# Fitting a nanobody to carboxymuconolactone decarboxylase

How can a binder cover greasy side chains without stranding the charges and backbone groups beside them? This site on Streptomyces carboxymuconolactone decarboxylase poses that problem: leucines and a valine lie among glutamates, an arginine and exposed backbone, and polar groups that lose their water need new partners.

Target sequence: MSTQSDAATTRYERGIELLEKAYGVDATAQTVSYLDTISPDYTRYLVEAGFADIYGREAIDQRGREVINVIALTALGGLEGQLERHLEAALALGTSPLEIVETLIHLTLIIGHPKANAALAVAKSVFDRLGVDPVPQAS

Starting nanobody: QVQLQESGGGLVQPGGSLRLSCAASGSTLDFFLMGWYRQAPGKQRELVAAIFKGGNTNYADSVKGRFTISRDNAKNTVYLQMNSLKPEDTAVYYCTAEALGGSTRYWGQGTQVTVSS

Predicted starting complex, target first:
């Protein structure tokens, strides 16, 4: 079996790498394993088209992609579990807690206070669970 | 199986310094948040410092300016440099790490820090 240094990374392998970066190794493995029991063709499509092809595009870095995801999930509303996951991904990629709060405050101008406030509550729940304070701190 | 191993605790005089280290073993997980909590006798466990994979940090007010958290992402290791130590810093210090995906937070066994003349 070839190593990565001996062969080009497949679309599937690249998609798995990006999925793990966005969701974590364990969550990715569980999701893929579960979806494989339902439809292997769909799992391959999600990994390759969704992650290798879309997340693999170069104009937007992964930190920016996760901020976009937070914004979109906030605007949709009602997807608190997914919003929490992508807030954590944004933090992992270098978006600060303060940047998250300021992003959501800015969204009041675009999507209105009810959805922005709902997202702020999710962010507060995440910060409380992690034990972090979004107030500016010495770095 | 993930284990967190703390080191660097001990007895130190007021005003002194200690450096705590914590290494994760048995895992290839990429921890998005690592940190330190402490628990003094008769008190609840409290956050001391946390550091995200991306480098952002958070500190308890009581340690700001005196403690510095850092991490080596390649080694899944977190450090706490503790300067200007005070008797109220006396506690068991616990390392913690959380993997992206949110389902599990890991804790070390703790290391004793005692600040006494």
């Amino acid at each position: 079996m070839s190593t990565q240094s001996d062969a080009a990374t497949t679309r599937y392998e690249r998609g798995i790498e990006l999925l793990e970066k966005a969701y974590g190794v364990d969550a990715t493995a569980q999701t893929v394993s579960y979806l494989d029991t339902i439809s292997p063709d769909y799992t391959r499509y999600l990994v390759e088209a969704g992650f290798a092809d879309i997340y693999g595009r170069e104009a937007i870095d992964q930190r920016g992609r996760e901020v976009i995801n937070v914004i979109a999930l906030t605007a949709l509303g009602g997807l608190e579990g997914q919003l929490e996951r992508h807030l954590e991904a944004a933090l992992a990629l270098g978006t600060s807690p303060l940047e998250i709060v300021e992003t959501l405050i800015h969204l009041t101008l675009i999507i209105g206070h009810p959805k922005a406030n709902a997202a702020l509550a999710v962010a507060k729940s995440v910060f409380d669970r992690l034990g972090v304070d979004p107030v500016p701190q010495a770095s | 199986q993930v284990q967190l191993q703390e080191s660097g605790g001990g007895l130190v005089q007021p005003g002194g310094s200690l450096r705590l280290s914590c290494a994760a073993s048995g895992s290839t997980l990429d921890f998005f948040l690592m940190g330190w909590y402490r628990q003094a006798p008769g008190k609840q466990r409290e956050l001391v410092a946390a550091i995200f994979k991306g480098g952002n940090t958070n500190y308890a007010d009581s340690v700001k300016g005196r403690f510095t958290i850092s991490r080596d992402n390649a080694k899944n290791t977190v450090y706490l440099q503790m300067n200007s130590l005070k008797p109220e810093d006396t506690a068991v210090y616990y390392c913690t790490a959380e993997a992206l995906g949110g389902s599990t937070r890991y804790w070390g066994q703790g290391t004793q820090v005692t600040v006494s003349s």

All structures here come from models, and every effect on binding is computed from them rather than measured. Residues are numbered sequentially along each chain, not by an antibody scheme. Each mutant is made from the reference, the best design so far, which is initially the starting nanobody.

## CDR2 and CDR3 across the site

What follows from Asn58Phe with Ser103Lys? In CDR2, Asn58 lies against target Val132 and Asp133 and hydrogen-bonds to the latter's backbone, while Ser103 in CDR3 has no lasting partner.

Predicted binding improves, and this mutant becomes the reference. Phe58 keeps only the Val132 contact, but Lys103 forms a salt bridge with target Glu84. The new charge pair may outweigh the lost hydrogen bond, although the two swaps are not separated here.

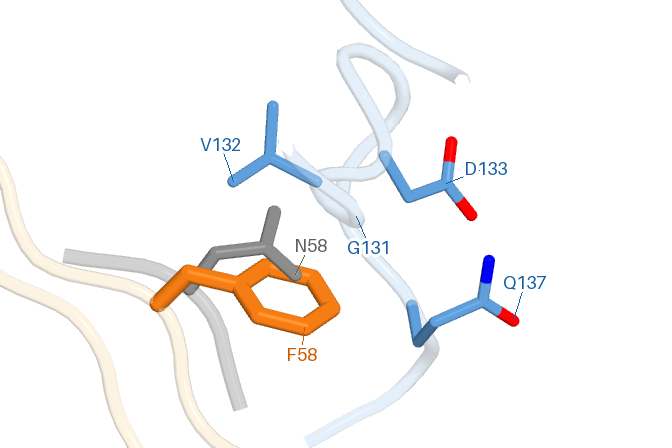
Asn58Phe, with the old side chain gray, the new one orange, and target residues including Val132 and Asp133 blue. Dashes in these pictures mark polar contacts in a single prediction; the text goes by what most predictions agree on, which may be fewer bonds.

Phe52 in CDR2 rests on target Leu91, Leu130 and Val132. What does Phe52Leu do?

The mutant scores below the reference, so Phe52 stays. The model cannot place it reliably, leaving its contacts unknown. Leucine is also hydrophobic, which suggests that this patch needs the breadth or flat shape of the ring.

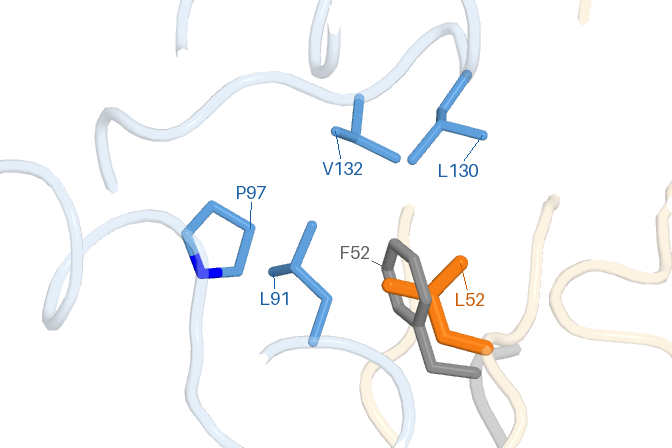
Phe52Leu beside target Leu91, Pro97, Leu130 and Val132.

How does Phe58Gln fare with Glu98Met? Phe58 touches target Val132, and Glu98 in CDR3 pairs with target Arg129 while sitting near the like charge of target Glu88.

Predicted affinity rises, and both swaps join Lys103 in the reference. Gln58 restores the contact and backbone hydrogen bond with target Asp133, Met98 meets target Leu130, and binder Phe52 gains target Pro97. The recovered bond and the relief of repulsion could both help repay the lost salt bridge.

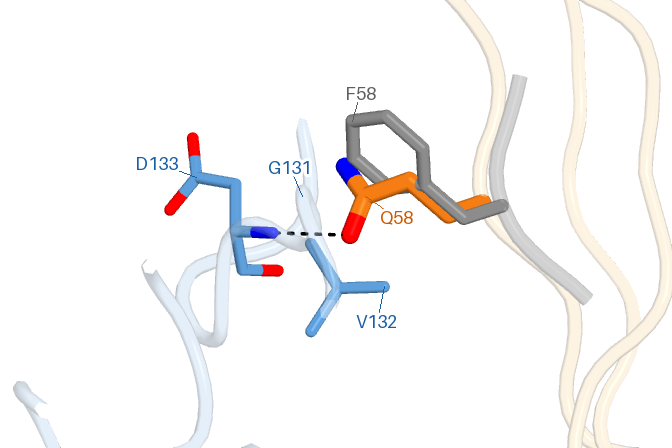
Phe58Gln beside target Gly131, Val132 and Asp133.

In CDR3, Gly101 shares a backbone hydrogen bond with target Tyr23, and Lys103 pairs with target Glu84 while leaning on the similarly charged target Arg129. What happens with Gly101Pro and Lys103Thr?

The pair is predicted to destabilize the complex greatly, and no dependable binding geometry emerges. Proline restricts the backbone and lacks an amide hydrogen, while threonine cannot form a salt bridge, so either could be responsible.

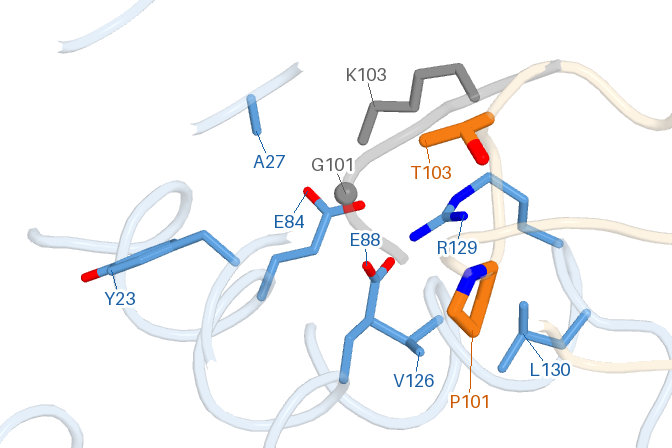
Gly101Pro and Lys103Thr overlaid on the reference pose, near target Tyr23, Glu84, Glu88 and Arg129.

## The hydrophobic patch and its neighbors

What comes of combining Phe52Val and Gly101Arg? Phe52 now spans target Leu91, Pro97, Leu130 and Val132, and Gly101 bonds to the backbone of target Tyr23.

This mutant scores far below the reference, with its placement uncertain. Valine probably covers too little of the patch, as leucine seems to, and arginine may disturb a turn suited to glycine.

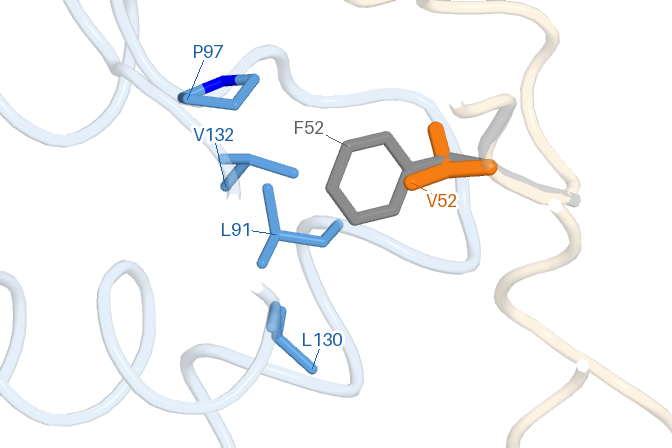
Phe52Val overlaid on the reference pose, among target Leu91, Pro97, Leu130 and Val132.

While Phe52 covers that patch, Leu100 in CDR3 touches target Tyr23, Gly24, Glu88 and Ala92. How does the site respond to Phe52Asp with Leu100Arg?

Predicted affinity falls sharply, and the model settles on no clear arrangement. Both swaps put charge where a nonpolar side chain was packed, so the cost of shedding water is a plausible cause.

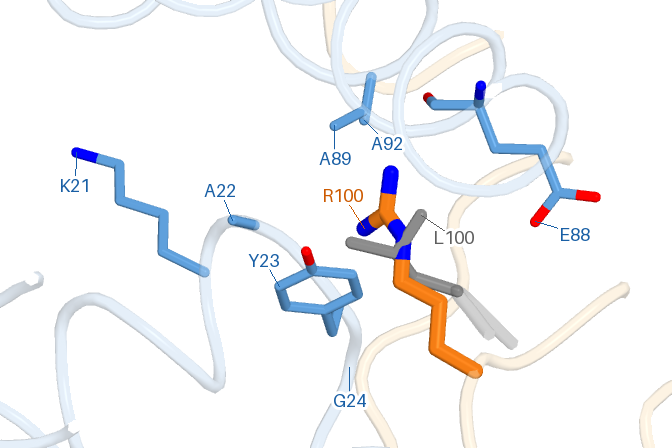
Leu100Arg overlaid on the reference pose, near target Tyr23, Gly24, Glu88 and Ala92.

What about Phe52Arg with Arg105Ile? Phe52 sits on the hydrophobic patch, and Arg105 in CDR3 hydrogen-bonds to the backbone of target Arg129 and Leu130.

The mutant is predicted to bind much worse. Its contacts are unresolved, but the chemistry suggests two mismatches: a charge faces nonpolar surface, and a hydrocarbon faces backbone that needs a hydrogen-bond donor.

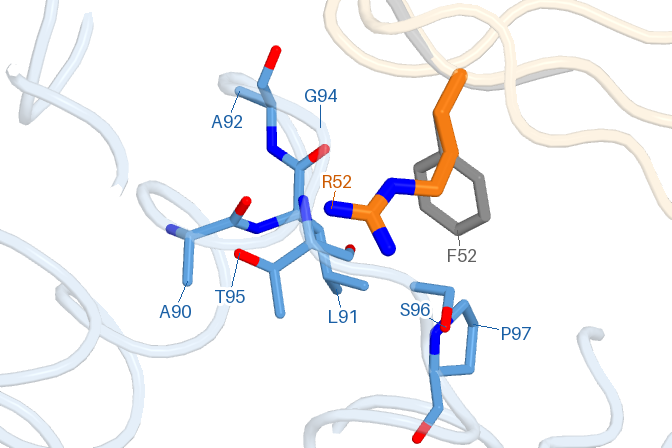
Phe52Arg overlaid on the reference pose, near target Leu91, Gly94, Ser96 and Pro97.

Leu33 in CDR1 touches target Leu130, and Leu100 lies between target Tyr23, Gly24, Glu88 and Ala92. What do Leu33Val and Leu100Tyr bring?

Predicted binding is greatly reduced, with no trustworthy pose to inspect. Valine may fall short of its partner, or tyrosine may be too bulky for the space that leucine fills.

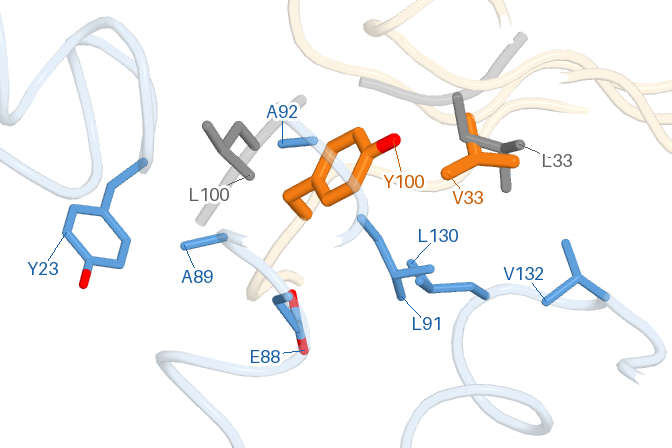
Leu100Tyr and Leu33Val with target Tyr23, Glu88, Ala92 and Leu130.

## The target backbone around Asp133

Gln58 contacts target Val132 and Asp133 and hydrogen-bonds to the Asp133 backbone. What does Gln58Phe do alone?

It scores far below the reference. Phe58 touches target Pro97 and Val132 but loses Asp133, so the hydrogen bond appears more valuable than the ring's packing. This also suggests that the earlier gain with Asn58Phe came from its companion, Ser103Lys.

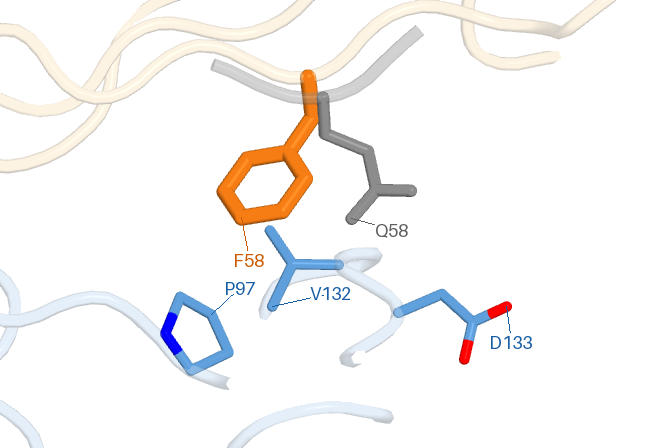
Gln58Phe beside target Pro97, Val132 and Asp133.

How do Gln58Ala and Arg105Val fare together? Both original side chains bond to target backbone, Gln58 at Asp133 and Arg105 at Arg129 and Leu130.

Predicted affinity drops steeply, and the nanobody's position becomes uncertain. Neither new side chain can hydrogen-bond, which probably loosens the hold on this stretch of the target.

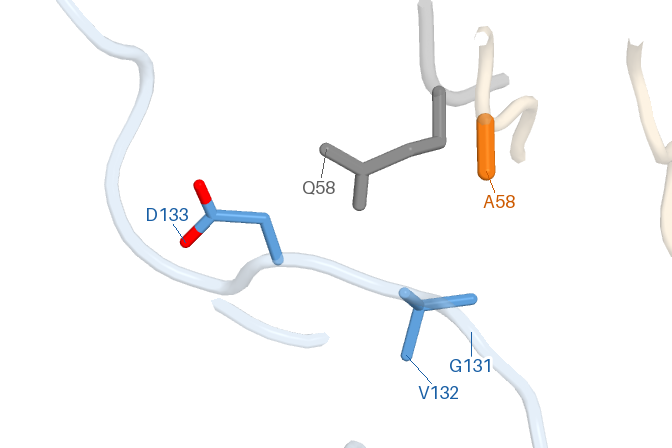
Gln58Ala beside target Gly131, Val132 and Asp133.

## Around the target helix bearing Glu88 and Ala92

Phe32 in CDR1 nestles against target Glu88, Leu91, Ala92 and Leu130, while Gly101 holds the backbone of target Tyr23. What results from Phe32Tyr with Gly101Arg?

The model predicts much worse binding and offers no reliable structure. The added hydroxyl may crowd the site, but Gly101Arg also appears in an earlier large loss, so tyrosine's share is unclear.

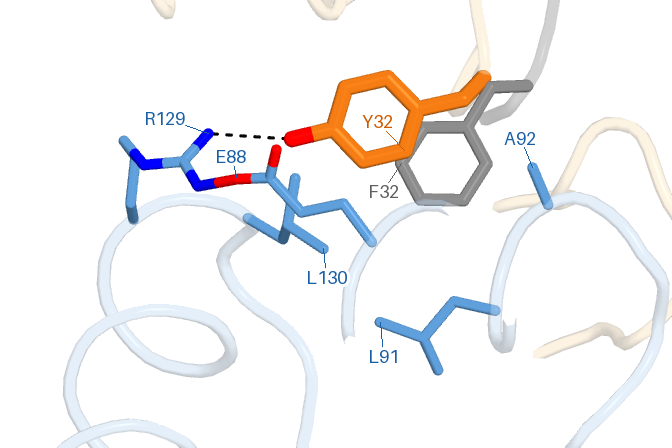
Phe32Tyr among target Glu88, Leu91, Ala92 and Leu130.

What is the effect of Lys53Trp with Gly54Trp in CDR2? Lys53 only grazes target Ala92, whereas Gly54 bonds to it backbone to backbone.

These swaps are predicted to destabilize the complex severely, and the new contacts cannot be assigned. Two large rings may keep the loop from approaching closely enough for the backbones to pair.

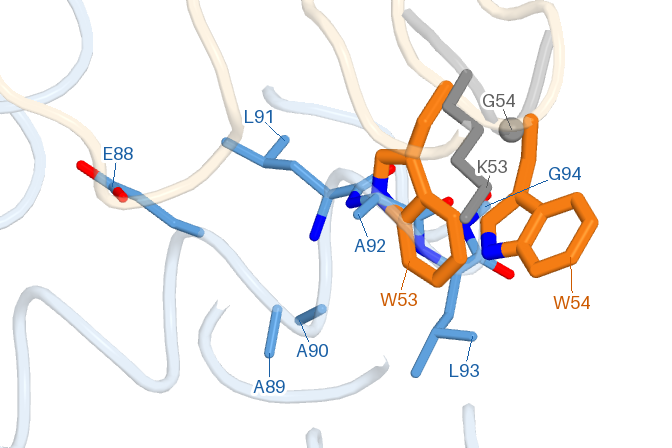
Gly54Trp and Lys53Trp overlaid on the reference pose, along target Glu88 through Gly94.

Gly54 and Gly101 make backbone hydrogen bonds with target Ala92 and Tyr23, respectively. Where do Gly54Ser and Gly101Pro leave the design?

It scores far below the reference and lacks a well-defined pose. Glycine adopts backbone angles that strain other residues, and one or both loops may depend on that freedom.

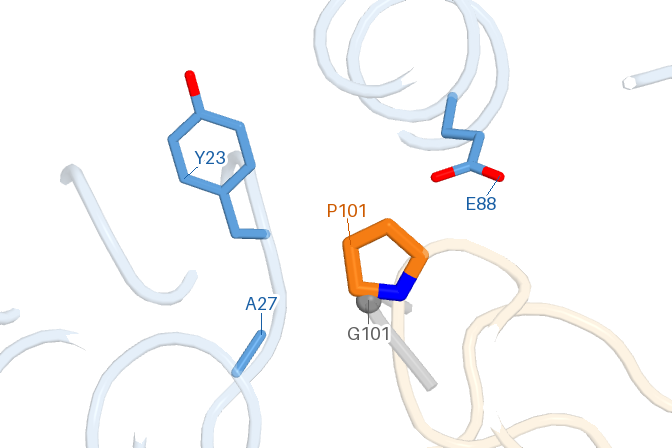
Gly101Pro near target Tyr23, Ala27 and Glu88.

What changes with Lys53Thr and Leu100Ile? Lys53 brushes target Ala92, and Leu100 reaches target Tyr23, Gly24, Glu88 and Ala92.

Predicted binding is strongly reduced. Thr53 presses on Ala92 and bonds to its backbone, while Ile100 trades Tyr23 and Gly24 for target Leu130. Binder Phe31 gains target Glu20, Lys21 and Gly24, but binder Phe32 loses Ala92, and both it and binder Phe52 lose Leu130. The interface seems to shift, with new contacts at the edge failing to repay disrupted central packing.

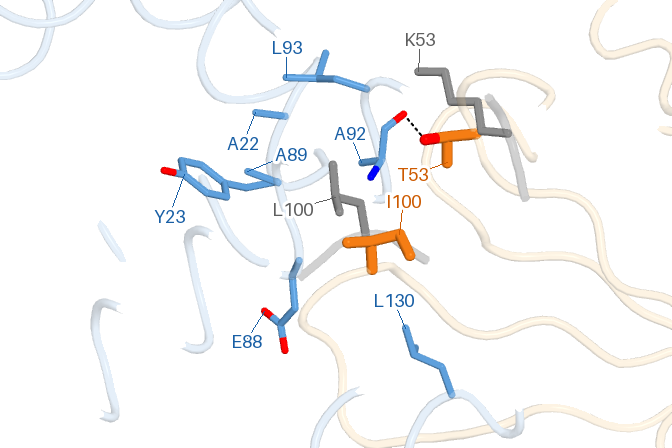
Leu100Ile and Lys53Thr with target Tyr23, Glu88, Ala92 and Leu130.

Binder Phe32 and Leu100 both count target Glu88 and Ala92 among their partners. How does Phe32Asp with Leu100Ile compare?

Predicted affinity falls a long way, and no convincing pose is found. Aspartate could repel Glu88 and give up hydrophobic contact, while isoleucine's branch near the backbone may fit poorly.

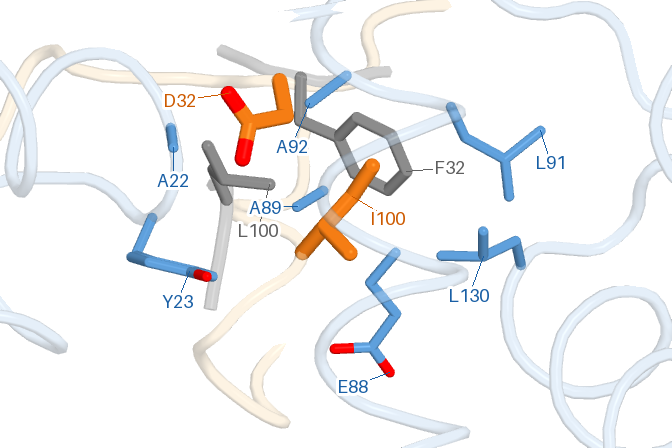
Leu100Ile and Phe32Asp with target Tyr23, Glu88, Leu91, Ala92 and Leu130.

What do Phe32Trp and Gly54Arg do? Phe32 bridges this helix and target Leu130, and Gly54 pairs with the backbone of target Ala92.

The mutant is predicted to bind far worse, in an orientation that remains unclear. Both swaps add bulk close to the helix, so crowding by either is a reasonable guess.

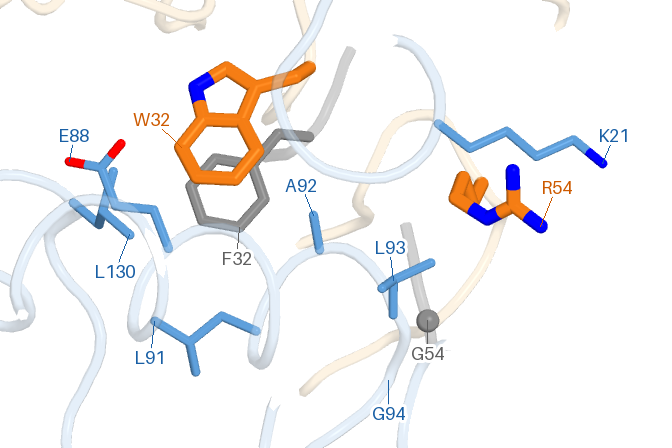
Phe32Trp and Gly54Arg with target Glu88, Leu91, Ala92 and Leu130.

Leu100 lies against target Tyr23, Gly24, Glu88 and Ala92, and neighboring Gly101 bonds to the Tyr23 backbone. What follows from Leu100Pro with Gly101Arg?

A large fall in predicted affinity results, without a dependable model of the contacts. Adding proline while removing glycine probably reshapes the tip of CDR3.

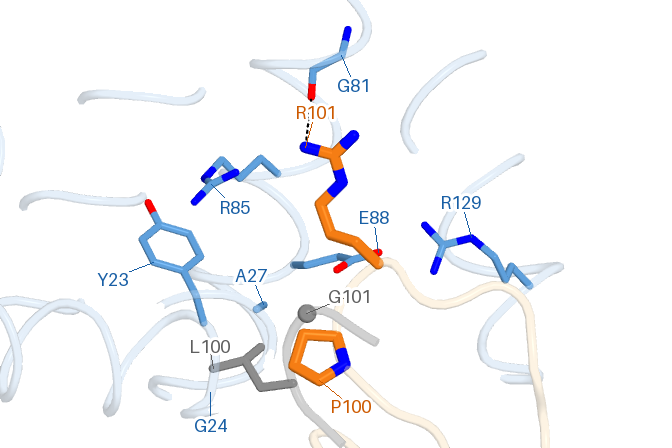
Leu100Pro and Gly101Arg near target Tyr23, Gly24, Arg85 and Glu88.

Phe32 touches target Glu88, Leu91, Ala92 and Leu130. What does Phe32Leu do?

The mutant scores far above the reference and replaces it. Leu32 keeps the same partners, and binder Leu33, Lys53 and Met98 gain packing against target Val132, Ala92 and Arg129, respectively, although binder Lys64 loses target Gln137. This lone swap earns the credit, probably because a smaller hydrophobic side chain lets the surrounding loops settle closer.

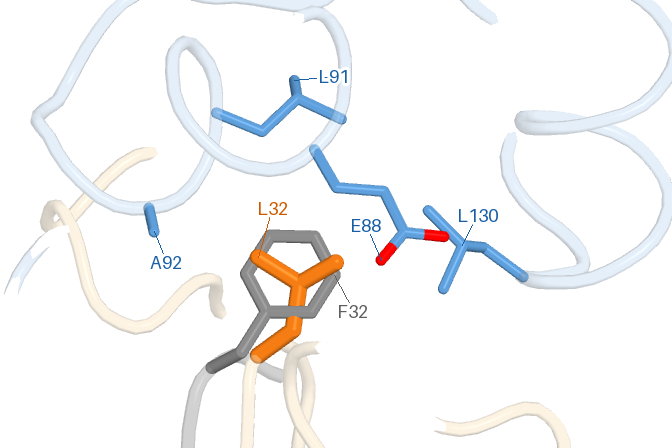
Phe32Leu among target Glu88, Leu91, Ala92 and Leu130.

## The whole interface

The best design overall carries Phe32Leu, Asn58Gln, Glu98Met and Ser103Lys. It is predicted to bind far better than the starting nanobody, and its interface is modelled with confidence.

Final sequence: QVQLQESGGGLVQPGGSLRLSCAASGSTLDFLLMGWYRQAPGKQRELVAAIFKGGNTQYADSVKGRFTISRDNAKNTVYLQMNSLKPEDTAVYYCTAMALGGKTRYWGQGTQVTVSS

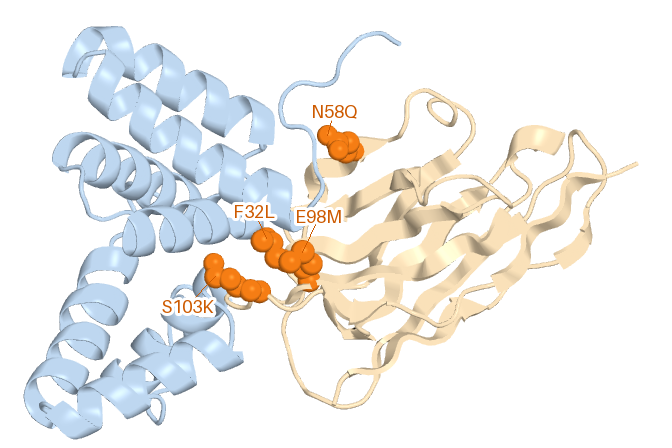
The final complex, with the target pale blue, the binder pale orange and side chains that differ from the start as orange spheres.

The predictions favor a closely fitted hydrophobic center over target Leu91, Ala92, Leu130 and Val132. Single swaps give the clearest lesson: leucine beats phenylalanine at binder position 32, while the reverse holds at 52. Binder Leu33, Met98 and Leu100 extend this packing, though the evidence for them comes from paired swaps.

Around that center, the predictions favor specific polar partners. Gln58, which bonds to the backbone of target Asp133, has the most direct support. Paired swaps also point to Lys103 opposite target Glu84, Arg105 along the backbone of target Arg129 and Leu130, and glycines at binder positions 54 and 101, whose backbones bond to target Ala92 and Glu88 in the final model. The predictions discourage charge in the hydrophobic center, extra bulk against the helix, proline at the tip of CDR3, and nonpolar replacements for side chains that hydrogen-bond to the target's backbone.